Engineer: A binder has to pay for every water molecule it displaces, and this site on the ribosomal silencing factor RsfS, from a Phycisphaerae bacterium, mixes aromatic and aliphatic side chains with charged ones. The problem is what to set against each.

The target sequence is: MGRRAVKAKKDARLREAMTAGAVTRTARRGTSNAQQAAALRLAVDSARVLADDRCEDVLVLDLRGLSGFCDYFVIATGTSDRQMRATCEHVEDLAADRGEKPFSRAGMDGSSWLILDFVDVVVHVFDSEHRDYYELETLWGDAPRIEWQR

The starting nanobody is: QVQLVESGGGPVEAGGSLRLSCAASGRISIHWNMAWFRQAPGKEREFLSVLQWVGDKTSIADSVKGRFTMSRDPAKITVYLQMNGLKPEDTAVYYCAASRRARFPDELSESDVDDWGQGTQVTVSS

Structure prediction before any mutation:
Amino acid sequence: MGRRAVKAKKDARLREAMTAGAVTRTARRGTSNAQQAAALRLAVDSARVLADDRCEDVLVLDLRGLSGFCDYFVIATGTSDRQMRATCEHVEDLAADRGEKPFSRAGMDGSSWLILDFVDVVVHVFDSEHRDYYELETLWGDAPRIEWQR
Amino acid sequence: QVQLVESGGGPVEAGGSLRLSCAASGRISIHWNMAWFRQAPGKEREFLSVLQWVGDKTSIADSVKGRFTMSRDPAKITVYLQMNGLKPEDTAVYYCAASRRARFPDELSESDVDDWGQGTQVTVSS
């Protein structure tokens, strides 16, 4: 049994799980049409906040059917420690106005990679060096991009 | 609250292989660092490996490099430790761990761990 057959079997299982809404979505079980619409609105509006605050290379990735962690990534490049923290606070304010707070936050005392995990939407703000190092959008290169600009 | 549950331990002959699994009973975040540690009888807990989900970055302690490999299954929210060429000195309780910091470390200390599993026993016989 060769390595290619084992890899192909794992890849097929992963695709089937993501397509079928596998058990890996247990924490997100009970997602409704209203919750899906709210997630998309939060992703798009977060991208707009990041862009308004002058983040670069802002994008929204549609991970539905590809990832068991979340529905959308929002990814941006920040320009300084202060700007990155401030824009993440603005995204948090946006979410709070809708009764949402992050499940998990990271990087707020640093400057390399700031993360706001709202469960269905995960916001990533990198400095340029760490955007290139982690290559997050390349890892999910097959994900459709969502238009977010007005 | 996350609970980490290890499985796949047990007795194994020297030279053999085992694959340990760690599953989360609640939500984990994609940016968390997942790790394996072990504790042999009478010894301090030893770091073995760390993996970050979102960046697919891994690091393995020199003491097990070439024999142990850490991997993940994003669909099942599961990390694995593949252990080959097992030796009696690999006998230990093996722990899954999570750190909620975003930065990927080359090595994770016990003080950086936010969530521990209960452990699974690996016993390597001659």

Analyst: All structures and binding changes here are computed predictions, not observations. At the start, the nanobody meets the site mainly through CDR1 and CDR2. Each step is compared with the incumbent, the best design so far.

Engineer: First comes N33->S/G55->P/D56->N. In CDR2, G55 grazes target Y134, while D56, like N33 in CDR1, has no lasting contact. How would this change engagement with the target?

Analyst: It greatly strengthens predicted engagement, and all three substitutions carry forward. P55 rests against target Y134, while S33 and N56 stay unengaged. The binder shifts, bringing its I30 to target W140 and its V54 to target L139, though its Q52 and K57 lose packing. Proline may stiffen the loop, but this step cannot apportion credit.

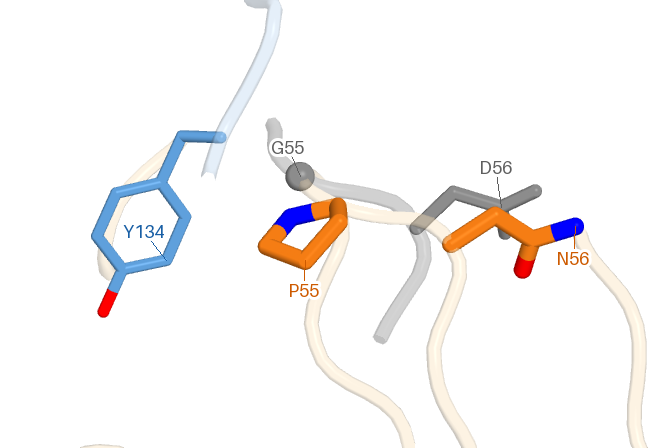
G55->P/D56->N beside target Y134, with old side chains gray, new ones orange and target residues blue. The close-ups each come from a single predicted structure, whose polar contacts are dashed; the discussion ignores those that don't recur across predictions.

Engineer: V54->D changes a CDR2 residue lying against target L136, L139 and W140. Is the variant a stronger or weaker binder than the incumbent?

Analyst: Far weaker, by prediction, with no reliable binding mode. Burying a carboxylate among those nonpolar side chains probably costs too much.

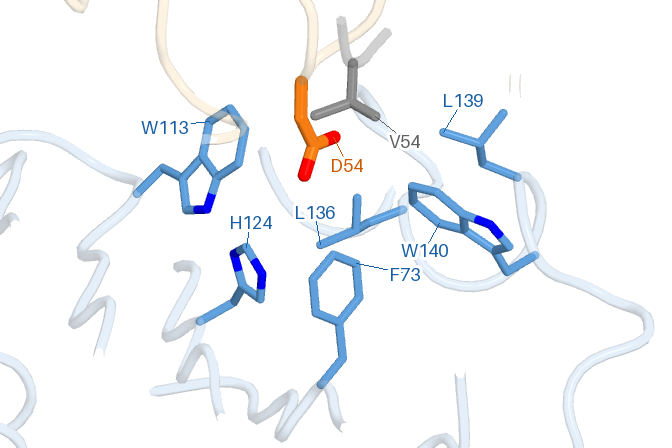
V54->D laid onto the earlier pose, among target residues including L136, L139 and W140.

Engineer: P55->A removes the ring resting on target Y134. Should it go into the affinity-maturation round?

Analyst: No; it seems to undermine predicted binding severely. A55 touches target W113 and Y134, and binder Q52 and K57 regain contacts, but binder I28, I30 and W32 lose some. Proline's rigidity may favor an orientation that suits CDR1.

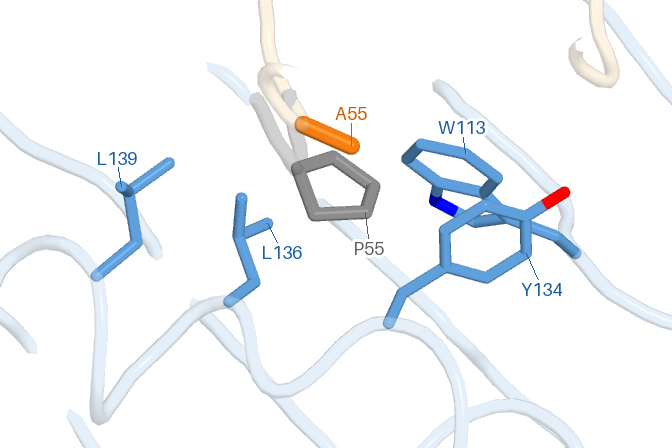
P55->A with target W113, Y134, L136 and L139.

Engineer: Take W53->L/P55->V/F104->N. In CDR2, W53 meets target F69 and P55 meets target Y134; in CDR3, F104 lies against target W113 and Y134. How would engagement change?

Analyst: It weakens sharply in the prediction, and the binder cannot be placed with confidence. Losing two aromatic side chains and the proline may sacrifice both packing and shape, but their effects are entangled.

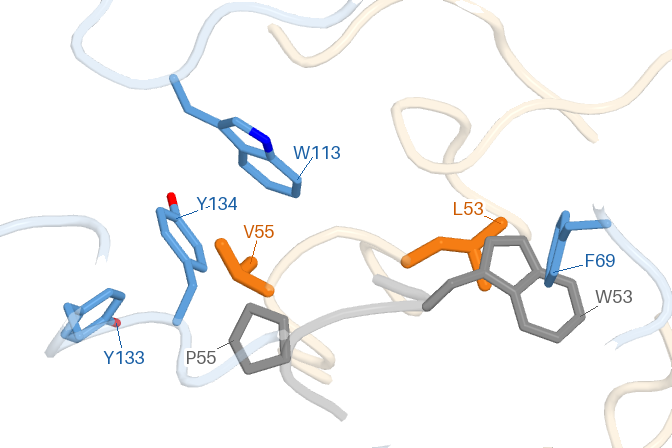
W53->L/P55->V laid onto the earlier pose, with target F69, W113, Y133 and Y134.

Engineer: R27->G strips a CDR1 arginine that forms a salt bridge with target D117, hydrogen-bonds to the target's F69 backbone and leans on its F103 and V119. Stronger or weaker?

Analyst: Much weaker, as modelled. G27 only brushes target F103, and binder I28 leaves target F69. Glycine presumably cannot replace either the charge or the long stem.

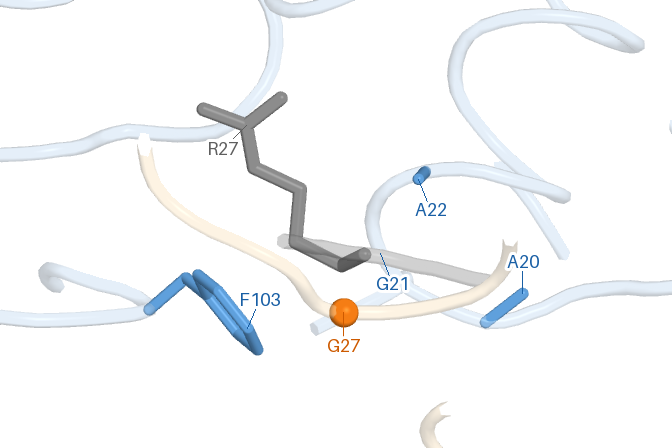
R27->G with target A20, G21, A22 and F103.

Engineer: I28->V/I30->N alters two CDR1 residues touching target F69, with I30 also reaching target F73 and W140. Should the pair go into maturation?

Analyst: No; predicted binding suffers badly, and no dependable pose emerges. A polar amide among aromatic rings is a plausible cause, although shortening I28 may contribute.

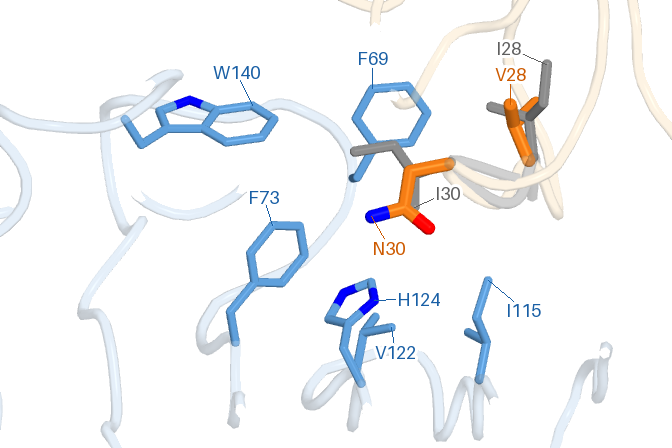
I28->V/I30->N laid onto the earlier pose, near target residues including F69, F73 and W140.

Engineer: R27->I/I30->M replaces both the arginine paired with target D117 and that isoleucine among the target's aromatics. What happens to engagement?

Analyst: It is expected to fall steeply, with no convincing complex. Isoleucine cannot form the salt bridge, which may be explanation enough, so methionine's own effect remains unknown.

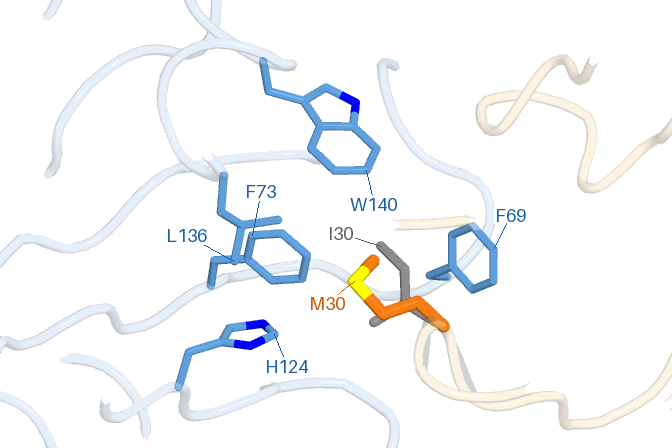
I30->M laid onto the earlier pose, with target F69, F73, H124, L136 and W140.

Engineer: R27->Q keeps a long polar side chain but removes the charge facing target D117. Is that stronger or weaker than the incumbent?

Analyst: Weaker, by prediction. The pose moves, and Q27 lies against target A22 in place of arginine's partners. Polarity alone seems insufficient, though glutamine costs less than glycine.

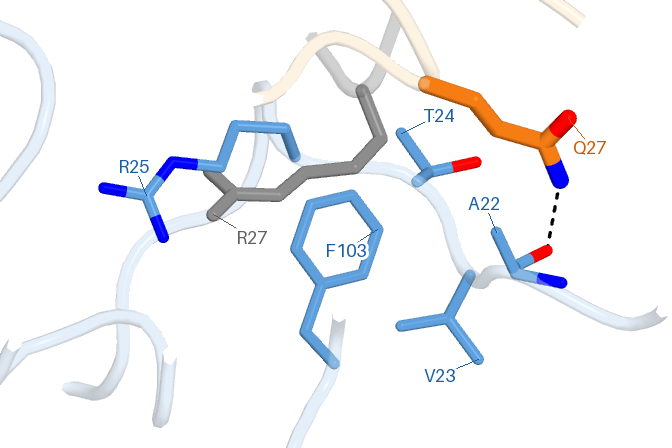
R27->Q with target A22, V23, T24, R25 and F103.

Engineer: In I28->L/S29->Y, the old isoleucine touches target F69 and the serine hydrogen-bonds to target D117. Does this belong in the maturation round?

Analyst: No; it looks very damaging to computed binding. L28 still meets target F69, but Y29 finds no steady partner. Binder H31 also loses its hydrogen bond to target S104, and binder W32 leaves target F103. Tyrosine may be too bulky here, though it is not tested alone.

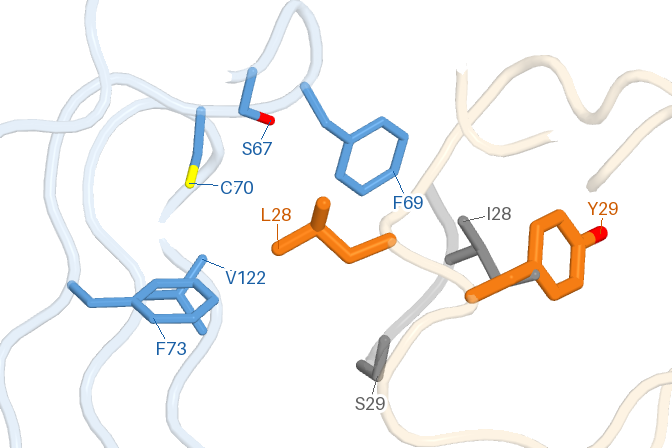
I28->L/S29->Y with target S67, F69, C70, F73 and V122.

Engineer: How would I28->R, at that same contact with target F69, change engagement?

Analyst: It weakens predicted engagement drastically, leaving the binder's placement uncertain. The position probably needs compact nonpolar packing, which a long, charged side chain would disturb.

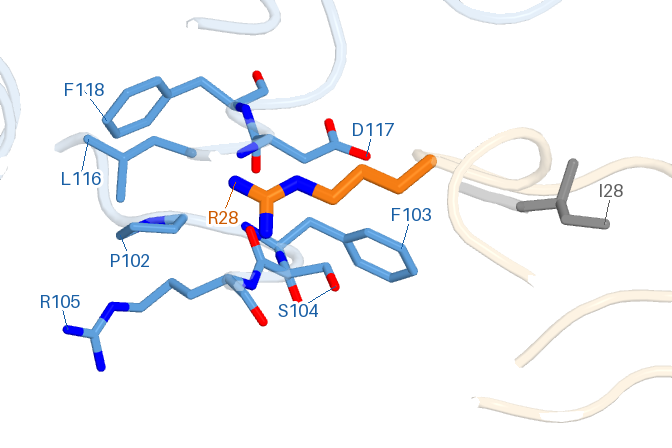
I28->R laid onto the earlier pose, near target residues including F103, R105 and D117.

Engineer: I30->E puts an acid where isoleucine meets target F69, F73 and W140. Stronger or weaker?

Analyst: Far weaker in the prediction. E30 still touches target F69 and F73 and gains a hydrogen bond to target H124, but no longer reaches W140. That bond probably fails to repay the cost of stripping water from a charge.

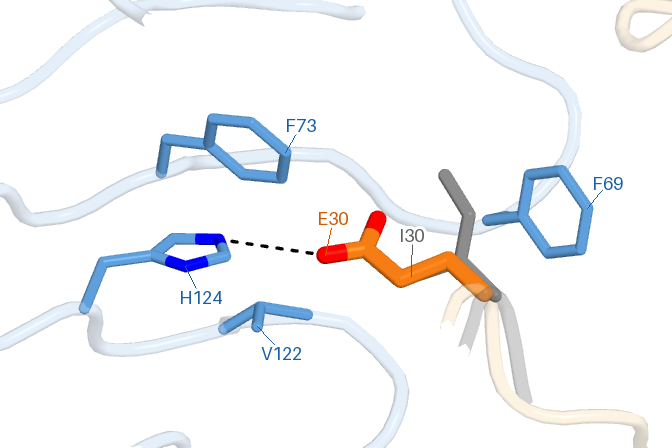
I30->E with target F69, F73, V122 and H124.

Engineer: Consider V54->I/K57->R in CDR2. V54 sits against target L136, L139 and W140, and K57 hydrogen-bonds to target Y133. Should these go into maturation?

Analyst: Optional; predicted binding seems unaffected, so the incumbent stays. I54 trades target L139 for W113, and R57 has no lasting contact. The patch appears to tolerate a slightly larger aliphatic group, and the lysine's bond may be dispensable, unless the two effects cancel.

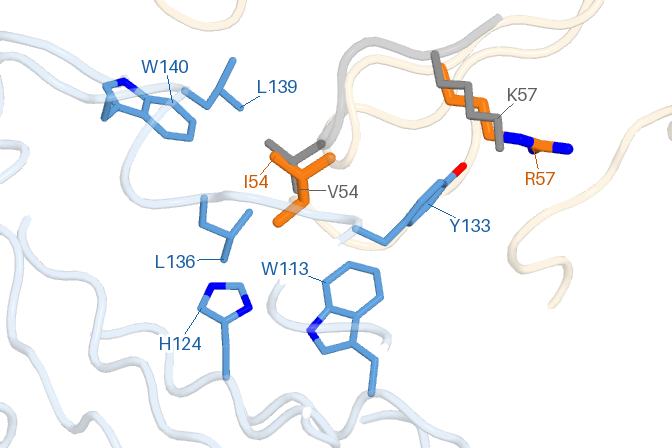
V54->I/K57->R with target residues including W113, Y133, L136 and W140.

Engineer: Q52->F replaces a CDR2 glutamine that only skims target Y134. How would engagement respond?

Analyst: It stays about the same, as computed, and the substitution is not kept. F52 finds no stable partner, and binder V54 slips off target L139. An added ring seems to offer little without something to lie against.

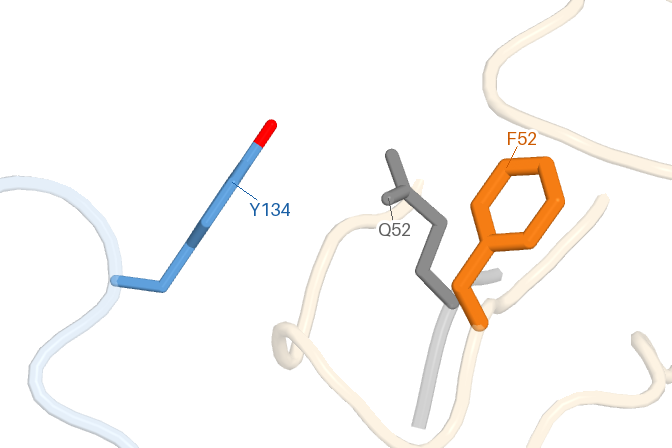
Q52->F beside target Y134.

Engineer: W53->F/V54->I shrinks the ring on target F69 and enlarges the valine on target L136, L139 and W140. Is this binder stronger or weaker?

Analyst: Predicted to be weaker. F53 keeps target F69, while I54 meets target F73, W113 and L136. Since I54 is tolerated alongside R57, the smaller ring is the likelier cause, though that is an inference.

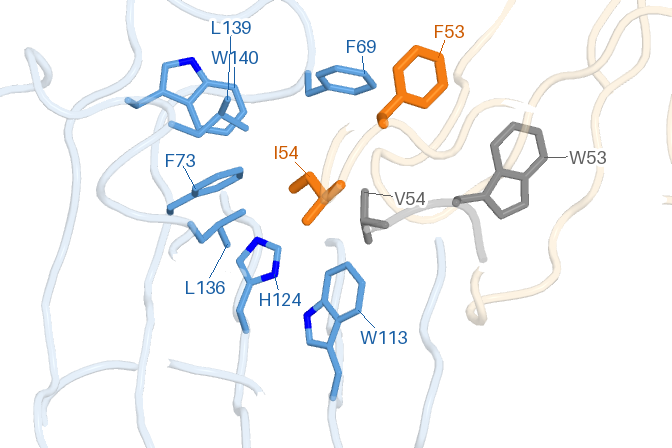
W53->F/V54->I with target residues including F69, F73, W113 and L136.

Engineer: In Q52->H/F104->L, the glutamine skims target Y134 and the CDR3 phenylalanine lies against target W113 and Y134. Should the pair go into maturation?

Analyst: Yes; it seems to boost predicted binding, and this becomes the incumbent. H52 has no steady contact, while L104 meets target M108 and Y134. Binder H31 also reaches target M108, though binder V54 loses target L139. Leucine may let the loops settle differently, but neither substitution is isolated.

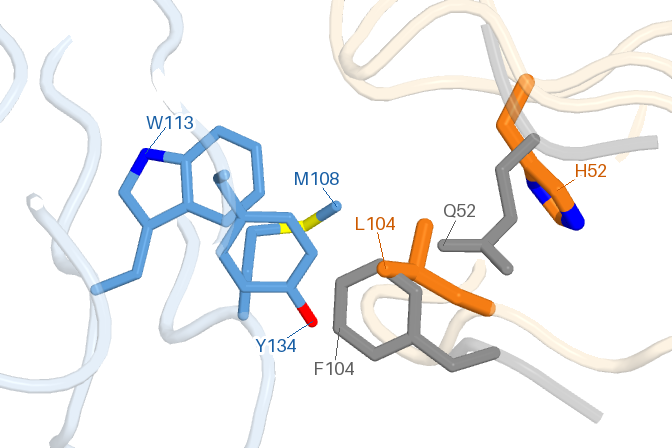
Q52->H/F104->L with target M108, W113 and Y134.

Engineer: Now H31->Y/L104->V. In CDR1, H31 hydrogen-bonds to target S104 and touches target A106, M108 and I115; binder L104 touches target M108 and Y134. How would engagement change?

Analyst: It drops greatly in the model, with no trustworthy pose. Tyrosine may crowd the histidine's niche, valine may fall short of leucine's partners, or both.

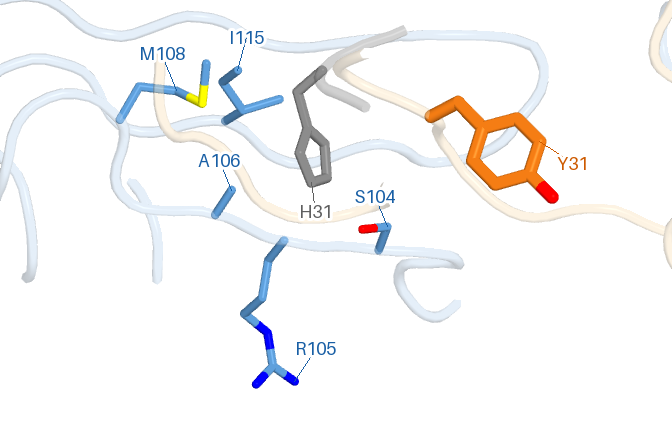
H31->Y laid onto the earlier pose, with target S104, R105, A106, M108 and I115.

Engineer: W53->V swaps the tryptophan on target F69 for a small branched side chain. Stronger or weaker than the incumbent?

Analyst: Much weaker, by prediction, and no clear binding mode remains. Together with the leucine and phenylalanine variants, this suggests that the position needs a broad aromatic face.

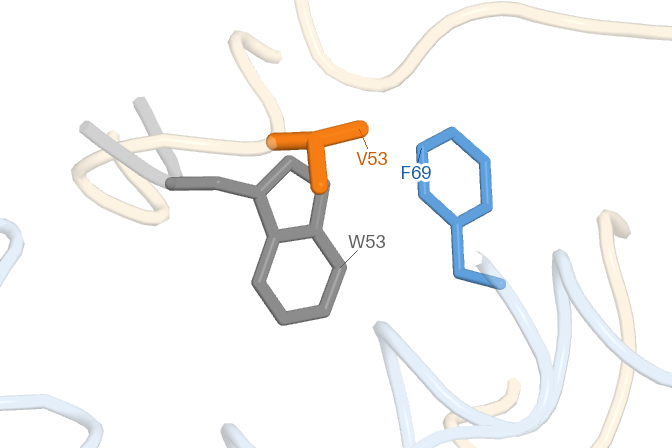
W53->V beside target F69.

Engineer: R101->P changes a CDR3 arginine with no lasting target contact. Should it go into maturation?

Analyst: Yes; computed binding improves, and the substitution is kept. P101 merely grazes target M108, so direct contact hardly explains the gain. As the pose shifts, binder I30, H31 and V54 pick up target L136, W113 and L139, respectively. Proline may shape CDR3 so that the other loops seat better.

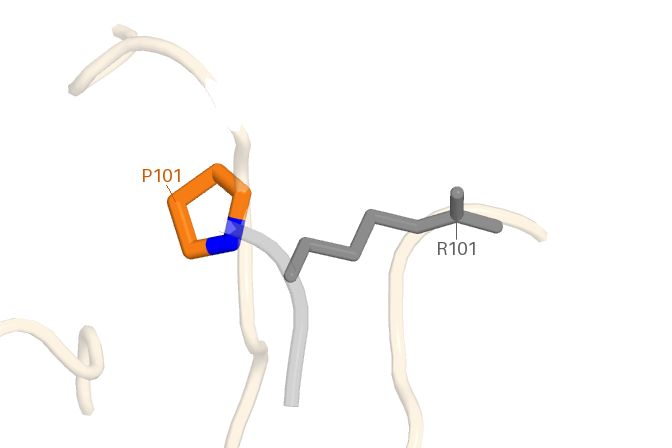
R101->P, with no target residue close enough to be drawn.

Engineer: Which design comes out best overall?

Analyst: The one carrying N33->S/Q52->H/G55->P/D56->N/R101->P/F104->L. It is predicted to bind far better than the start, with a confidently modelled interface.

Its sequence is: QVQLVESGGGPVEAGGSLRLSCAASGRISIHWSMAWFRQAPGKEREFLSVLHWVPNKTSIADSVKGRFTMSRDPAKITVYLQMNGLKPEDTAVYYCAASRPARLPDELSESDVDDWGQGTQVTVSS

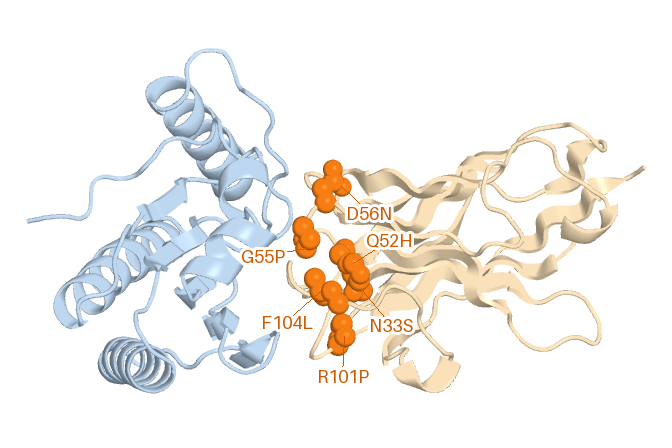
The final complex, with the target pale blue, the binder pale orange and side chains that differ from the start as orange spheres.

Engineer: So what does this target want from a binder?

Analyst: The predictions favor a nonpolar core beside a charged anchor. In CDR1, that means R27 and a small hydrogen-bonding S29 facing target D117, aliphatic I28 and I30 on target F69, and H31 against target A106, M108, W113 and I115. In CDR2, they favor tryptophan at 53 on target F69, valine or possibly isoleucine at 54 near target L136, and proline at 55 against target Y133 and Y134.

In CDR3, they favor proline at 101, perhaps for shape, and leucine at 104 when accompanied by H52. The final model also has binder A102 and R103 engaging target D109, and framework P74, A75 and I77 meeting target G68, though no step tests those positions.

The predictions argue against removing the arginine at binder position 27, placing a charge at 28 or an acid at 30 or 54, shrinking the ring at 53, and giving up the proline at 55.